Reading mutations in a minibinder against a DUF86 protein

The target is a DUF86 domain-containing protein from Sphingomonas oligophenolica.

Target sequence: MSSRRVADRLTDVIDNIDAIARYIGTSTFEDYAADRLRKDATERCLERIIEAVVKIGNEQMSVVDPAFPVERARGLGNMLRHAYEEIDEGLIYNVVVDELPRLRAACAAALAS

Starting binder sequence: MSESEEEKDDEKEDEALDAAFDRIIKFLERLLEAMEEAQEKRASSGPSDDDHDPDREKKFEENIEFLSEILKNLKKLKEELEEELKEEEKES

Co-folded model of the target and the binder:
């Protein structure tokens, strides 16, 4: 039984994964790498996904172990923005096409409870 | 019988959330590795344009440490969630 906040966070994750799927469409890596607008939009959605998941973790930890130190997701978006300028675009693309559909399925299953 | 079904649904939700954490941890580990590789490449070759900025490099290192701490906490959360699920399931 998840809290209302966790359900909102899971919905945010799913919505941003769906947005990325629309931005990428049927693009190959070469199409993706050549399109700055698509890359920027995808990376912004990734930032939101990661922030939402960290918030879920903090909220779930407070239920399981209220004494466990939680950490804030503040600053994560700024960190990712700087990081993607230096990270291999192929690695980012591969993670997006391989991991996000699996994450979406897991989040949807959790919401369906 | 009805209470047993409610406990099943809660356990199923926790398993799905645990699987979601597993996928996020894998993504963040890949990102951390990429950041460490980028940092190592810049440190070994130095600034290619003599645009060395110690404050920028320090912030990048702090971001790596921040991501590492997030990963450590998520892994601990996942371990505790898995232990809770095992105790509810069988106690063995």

Every structure and every binding outcome described here is a computational prediction, and none has been measured.

We compare each variant with the reference, the best design so far, which is initially the starting binder. N63, in the binder's second helix, rests against target M79. Might a variant with N to P at position 63 be expected to bind more poorly?

Prediction: No; binding should be similar, and the reference stays. Proline keeps the M79 contact, while binder M35 loses its own and binder F66 gains one. Proline often disrupts helices, and the contacts do not explain why it is tolerated here.

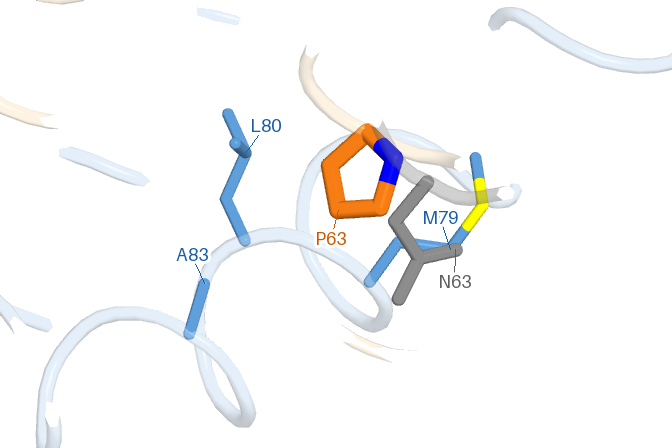
N to P at position 63 beside target M79, L80 and A83, with the old side chain gray, the new one orange and target residues blue. In every panel, a dashed line is a polar contact in that particular model; some don't hold up in repeat predictions, and the text doesn't count them.

Binder F60, in the same helix, touches target A83. What does F to L at position 60 do to binding?

Prediction: Nothing notable; binding holds steady. Leucine meets target E86 instead, and binder K59 reaches target H82. The aromatic ring appears dispensable, but with no gain the mutation is not kept.

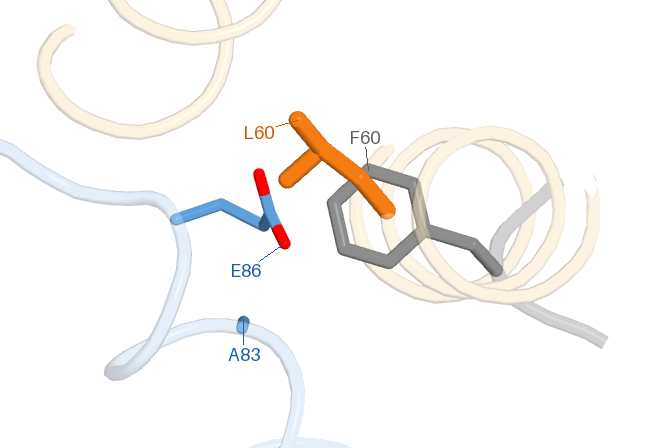
F to L at position 60, with target A83 and E86.

In the binder's first helix, E13 hydrogen bonds to target M1 and S2 and touches S113. Say we put E to D at position 13 into the binder. Gain, loss, or no real change in binding?

Prediction: No real change. The shorter aspartate gives up M1 and S2 and forms a hydrogen bond to S113. These partners lie at the ends of the target chain, which are often mobile, so exchanging them probably matters little.

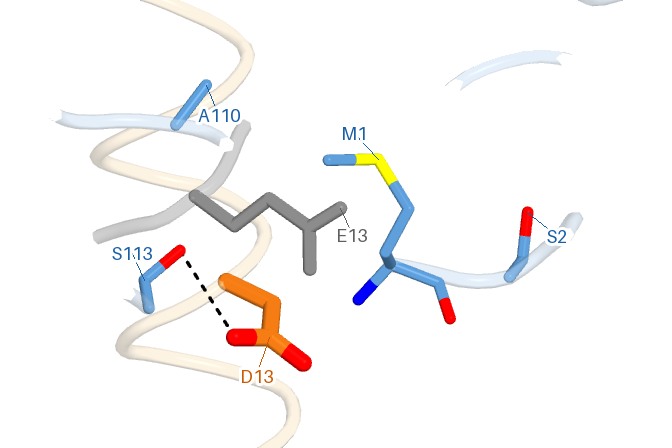
E to D at position 13, with target M1, S2, A110 and S113.

Further along the first helix, binder A34 touches target L91. True or false: A to I at position 34 makes for a weaker binder.

Prediction: False; it should bind far more strongly, and this variant becomes the reference. Isoleucine retains L91 and adds target I87 and I92. Elsewhere, binder F21, M35 and F66 gain contacts with target M1, L76 and V54, respectively. The likely explanation is that alanine leaves a hydrophobic patch underfilled, and the larger branched side chain shields more of it from water.

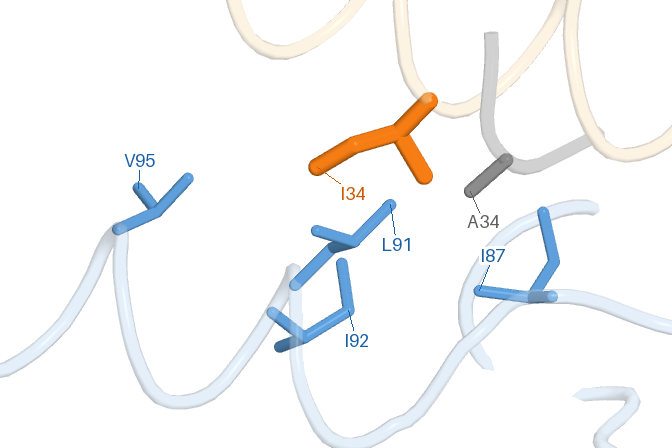
A to I at position 34, with target I87, L91, I92 and V95.

Binder P47 sits in the loop between the helices, without lasting contact with the target. Might the variant with P to D at position 47 be expected to bind more poorly?

Prediction: No; binding should be much the same, and the reference stands. Aspartate finds no steady partner either. A loop position away from the interface can presumably accommodate the added charge and flexibility.

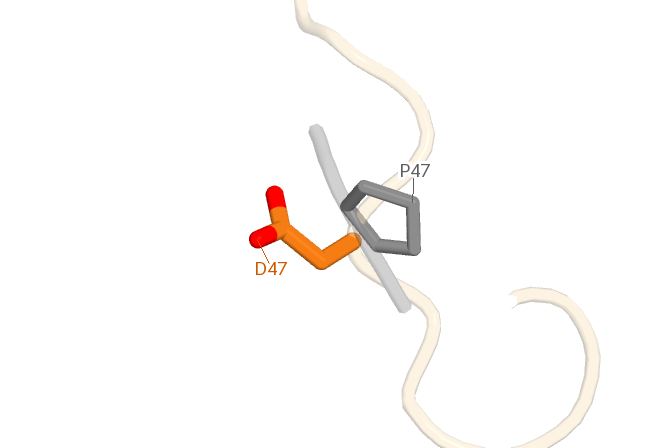
P to D at position 47, with no target residue near enough to draw.

Binder L74, in the second helix, lies against target I56 and G57. What does L to Y at position 74 do to binding?

Prediction: Little; binding holds steady. Tyrosine keeps those neighbors, adds target V53 and hydrogen bonds to the backbone of V53 and G57. However, binder F21 loses target M1 and I56, and binder N73 loses its hydrogen bond to G57. The gains and losses may cancel, so a new hydrogen bond needs to be weighed against what it displaces.

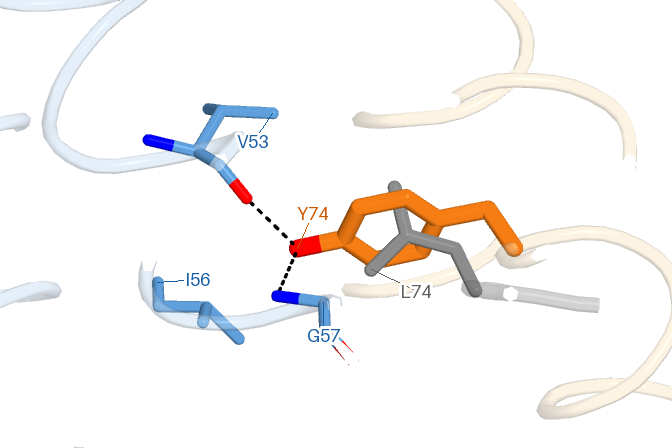
L to Y at position 74, with target V53, I56 and G57.

Binder R56, also in the second helix, only grazes target Y84 and E85. Suppose we introduce R to H at position 56. Gain, loss, or no real change?

Prediction: No real change. Histidine settles against Y84, while binder L77 loses touch with target M1. Arginine's positive charge seems to earn little here, despite the acidic E85 nearby.

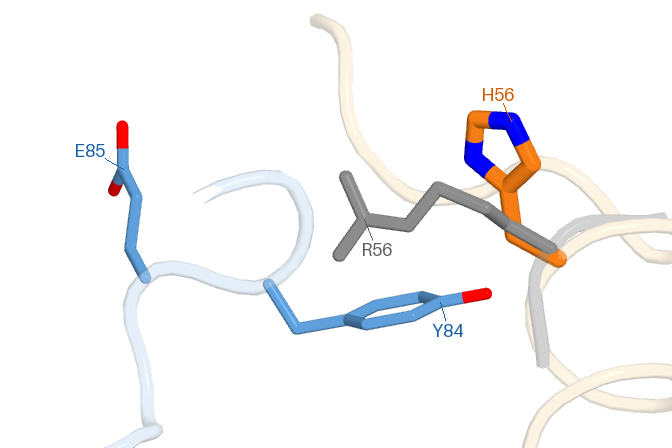
R to H at position 56, with target Y84 and E85.

Binder L31, a helical turn before I34, contacts target I50. True or false: L to K at position 31 weakens binding.

Prediction: True; binding should be far weaker, and the mutation is discarded. The variant has no reliably predicted placement on the target, so its contacts cannot be described. Leucine faces hydrophobic surroundings, and burying a charged lysine there without a compensating partner would probably be costly.

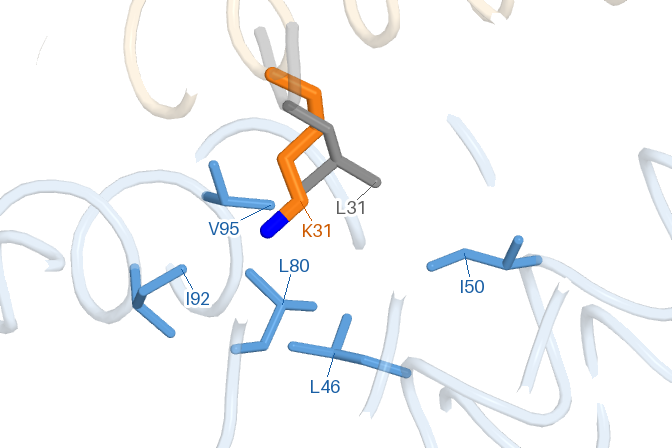
L to K at position 31, laid onto the reference's pose, with target L46, I50, L80, I92 and V95.

On the second helix, binder I70 sits against target V54 and G57. Might the variant with I to L at position 70 be expected to bind more poorly?

Prediction: No; it should bind better, and it becomes the reference, carrying both I34 and L70. Leucine keeps V54 and G57 and also reaches target V53, while binder N63 gains target G75. Because the two side chains are isomers, shape is the likely cause. Leucine branches farther from the backbone, which may fit this surface more closely, and it also tends to suit helices better.

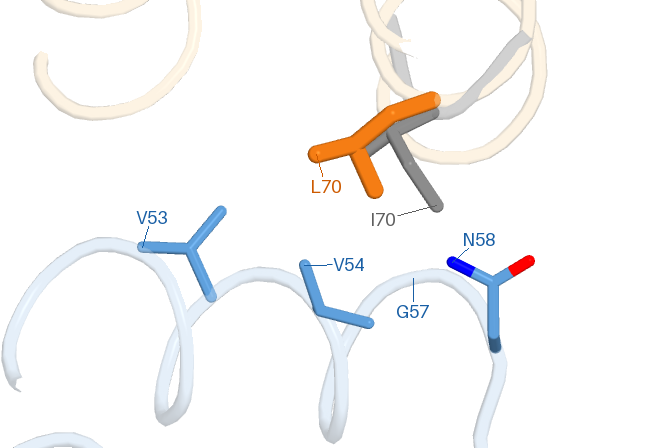
I to L at position 70, with target V53, V54, G57 and N58.

A turn earlier, binder F66 nestles among target V54, F68, R72 and L76. What does F to P at position 66 do to binding?

Prediction: It weakens binding greatly, so the reference stays. Proline holds no steady contact with the target, and contacts shift along the first helix too, where binder I34 loses target I92. Removing the large ring probably leaves a hydrophobic site empty. Proline may also distort the helix, although its tolerance at position 63 cautions against assuming so.

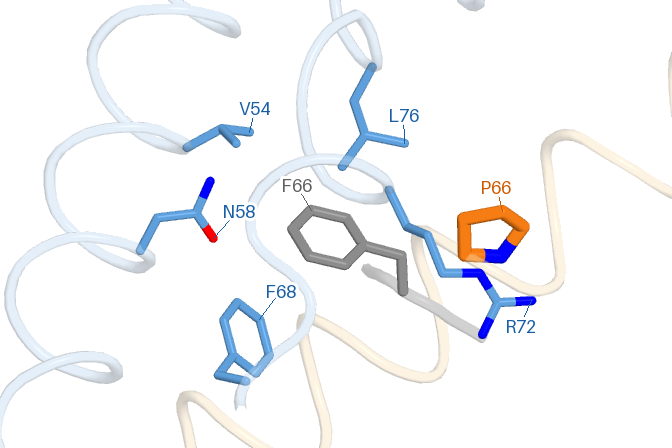
F to P at position 66, with target V54, N58, F68, R72 and L76.

Binder S68 lies in that same helix but has no consistent partner on the target. Say we make the mutation S to K at position 68. Gain, loss, or no real change?

Prediction: No real change. Lysine likewise stays clear of the target. Unlike at position 31, its charge can presumably remain in water, which shows how much the cost of a residue depends on its surroundings.

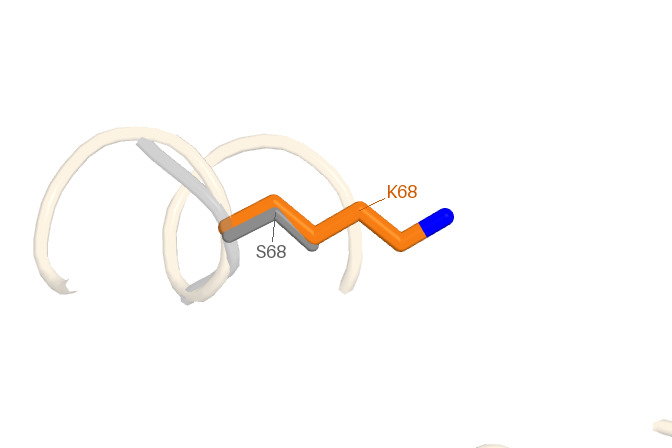
S to K at position 68, with no target residue near enough to draw.

In the current reference, binder E13 touches only target S113. True or false: E to Q at position 13 makes the binder weaker.

Prediction: False; its binding barely shifts. Glutamine keeps the S113 contact with a similar shape and no charge, suggesting that the negative charge contributes little.

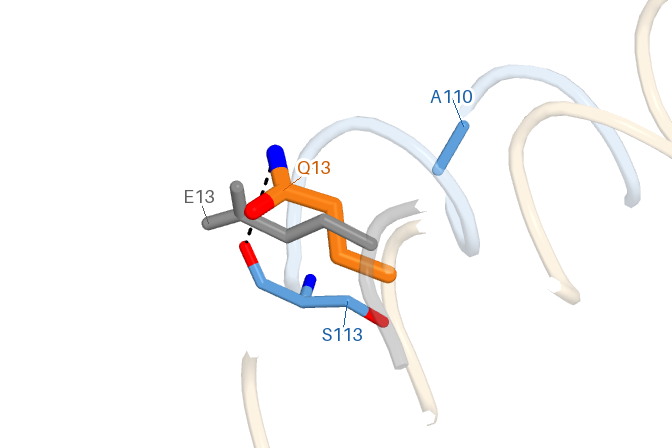
E to Q at position 13, with target A110 and S113.

Binder L70 rests on target V53, V54 and G57. Might the variant with L to Y at position 70 be expected to bind more poorly?

Prediction: Yes, much poorer binding is expected, and leucine stays. Tyrosine hydrogen bonds to target N58 and the backbone of V54, and its packing moves to target M61, F68 and A73. Meanwhile, binder F21 loses target M1 and I56, and binder F27 loses target V95. The ring seems too long for the spot that isoleucine and leucine occupy, disturbing the wider fit by more than its hydrogen bonds repay.

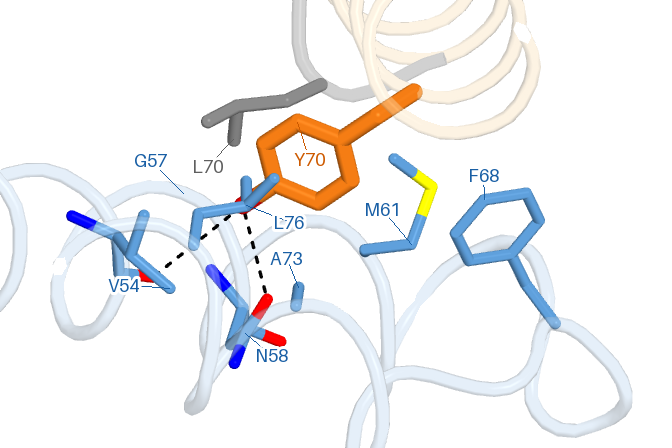
L to Y at position 70, with target V54, G57, N58, M61, F68, A73 and L76.

The next turn holds binder N73, which touches target G57 and hydrogen bonds to its backbone. What does N to I at position 73 do to binding?

Prediction: Nothing notable; the reference stands. Isoleucine trades that hydrogen bond for hydrophobic contact with target M61 and F68. Other contacts come and go, with binder F27 gaining target I50 and binder L28 losing target V53. The two arrangements appear to be worth about the same.

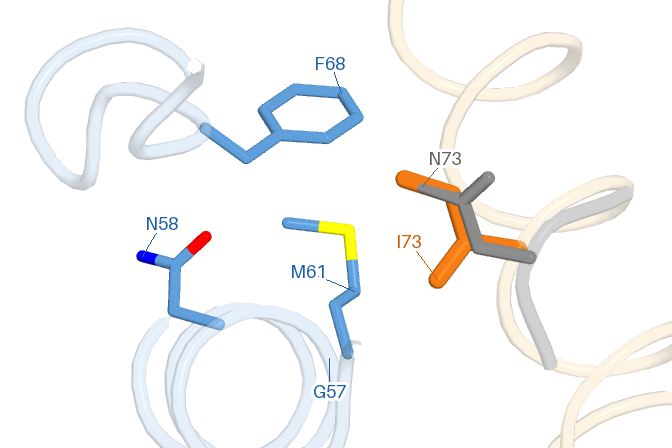
N to I at position 73, with target G57, N58, M61 and F68.

Back on the first helix, binder M35 touches target L76, M79 and L80. Suppose we introduce M to F at position 35. Gain, loss, or no real change?

Prediction: No real change. Phenylalanine keeps M79 and L80 and exchanges L76 for target I87, while binder L31 loses L80. Methionine probably covers this patch adequately already, so the extra bulk mostly redistributes contacts.

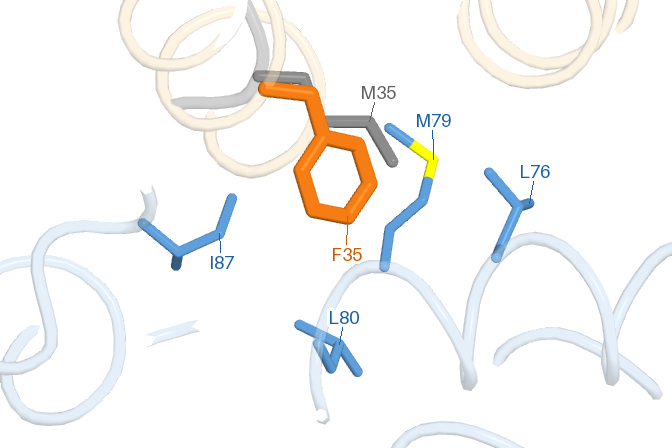
M to F at position 35, with target L76, M79, L80 and I87.

Nearby, binder E37 just brushes target L91. True or false: E to N at position 37 weakens binding.

Prediction: False; binding hardly moves. The shorter, neutral asparagine makes no lasting contact with the target. Glutamate's glancing touch was probably worth little.

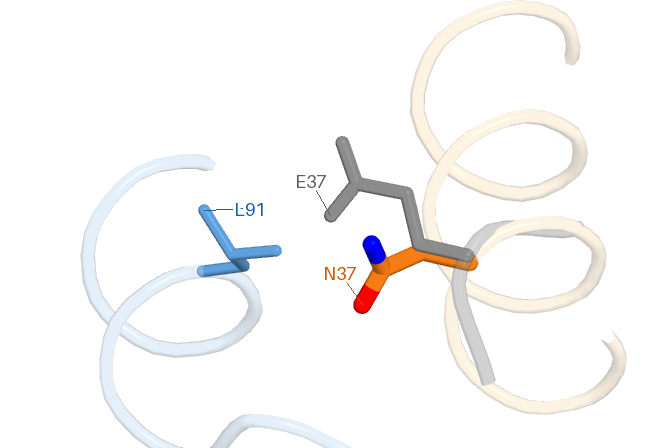
E to N at position 37, with target L91.

The reference still has E37 at the edge of target L91. Might the variant with E to L at position 37 be expected to bind more poorly?

Prediction: No; binding should be similar. Leucine only skims target I87 and L91, while binder I34 shifts from I87 toward target L80, A83 and Y84. Acidic, polar and hydrophobic side chains all fare alike at position 37, suggesting that it is too peripheral to bury much surface.

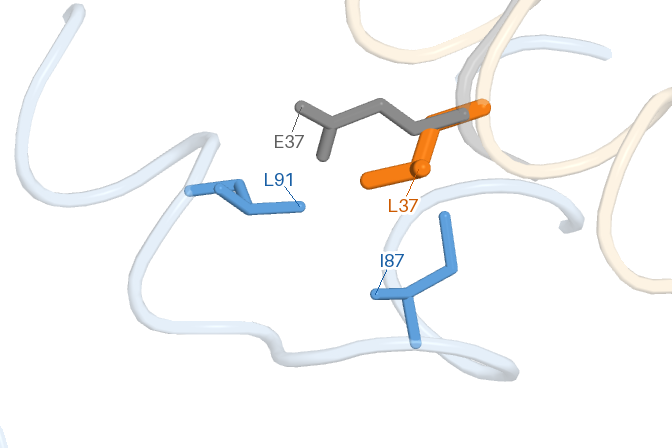
E to L at position 37, with target I87 and L91.

Toward the end of the first helix, binder R42 lies against target E86. What does R to V at position 42 do to binding?

Prediction: Nothing notable; binding holds steady. Valine loses the E86 contact, and binder I34 trades target I87 and I92 for L80, A83 and Y84. The opposite charges of R42 and E86 appear to add little, perhaps because water screens them.

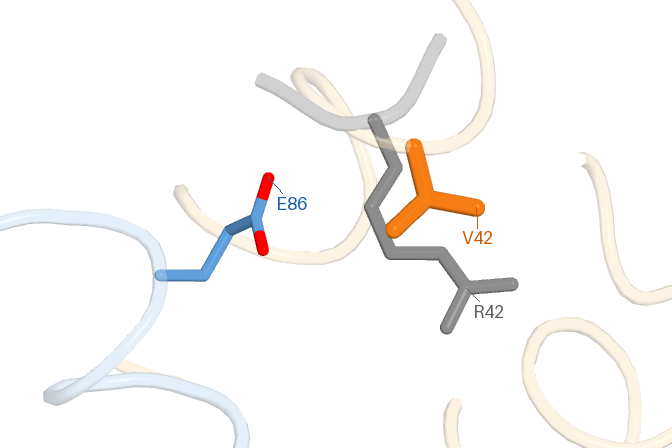
R to V at position 42, with target E86.

Binder E13 remains beside target S113. Say we reverse its charge with E to K at position 13. Gain, loss, or no real change?

Prediction: No real change, and the mutation is not kept. Lysine touches S113 as well. With glutamate, aspartate, glutamine and lysine performing comparably, this position seems indifferent to charge.

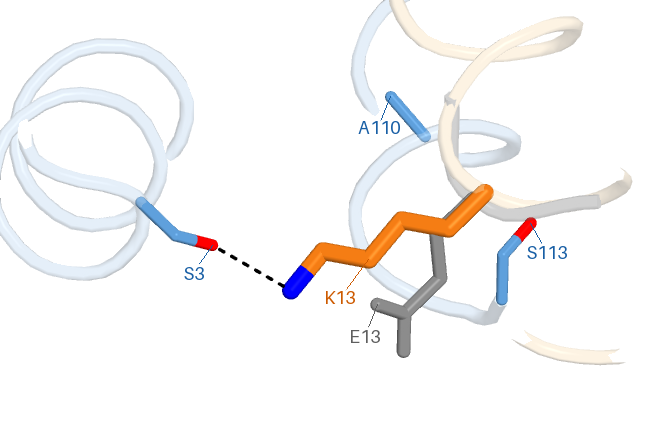
E to K at position 13, with target S3, A110 and S113.

The best design overall carries A to I at position 34 and I to L at position 70. It is predicted to bind far better than the starting binder, with a confidently modelled interface.

Final binder sequence: MSESEEEKDDEKEDEALDAAFDRIIKFLERLLEIMEEAQEKRASSGPSDDDHDPDREKKFEENIEFLSELLKNLKKLKEELEEELKEEEKES

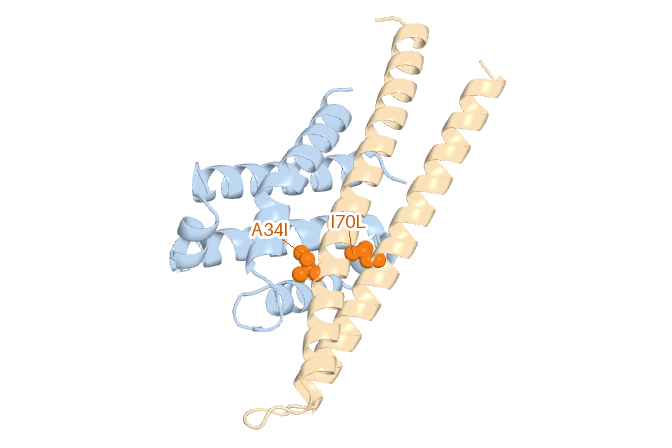
The whole final complex, with the target pale blue, the binder pale orange and the side chains that differ from the start as orange spheres.

So what does this target want? The predictions favor well-fitted hydrophobic side chains along both binder helices. On the first, they favor leucine at 31 against target I50 and L80, and isoleucine over alanine at 34 against target I87, L91 and I92. Either methionine or phenylalanine serves at 35. Binder F21, I24, F27 and L28 extend this hydrophobic face in the model, though their importance is untested. On the second helix, the predictions favor keeping the large ring of F66 among target V54, F68, R72 and L76, and placing leucine at 70 over target V53, V54 and G57.

Binder positions 13, 37, 42, 47, 56, 60, 63, 68, 73 and 74 accept the substitutions tried without a clear predicted benefit, even when new hydrogen bonds form. The predictions argue against lysine's buried charge at 31, proline in place of the ring at 66, and tyrosine's bulk at 70. They favor filling the target's hydrophobic surface closely, without crowding it.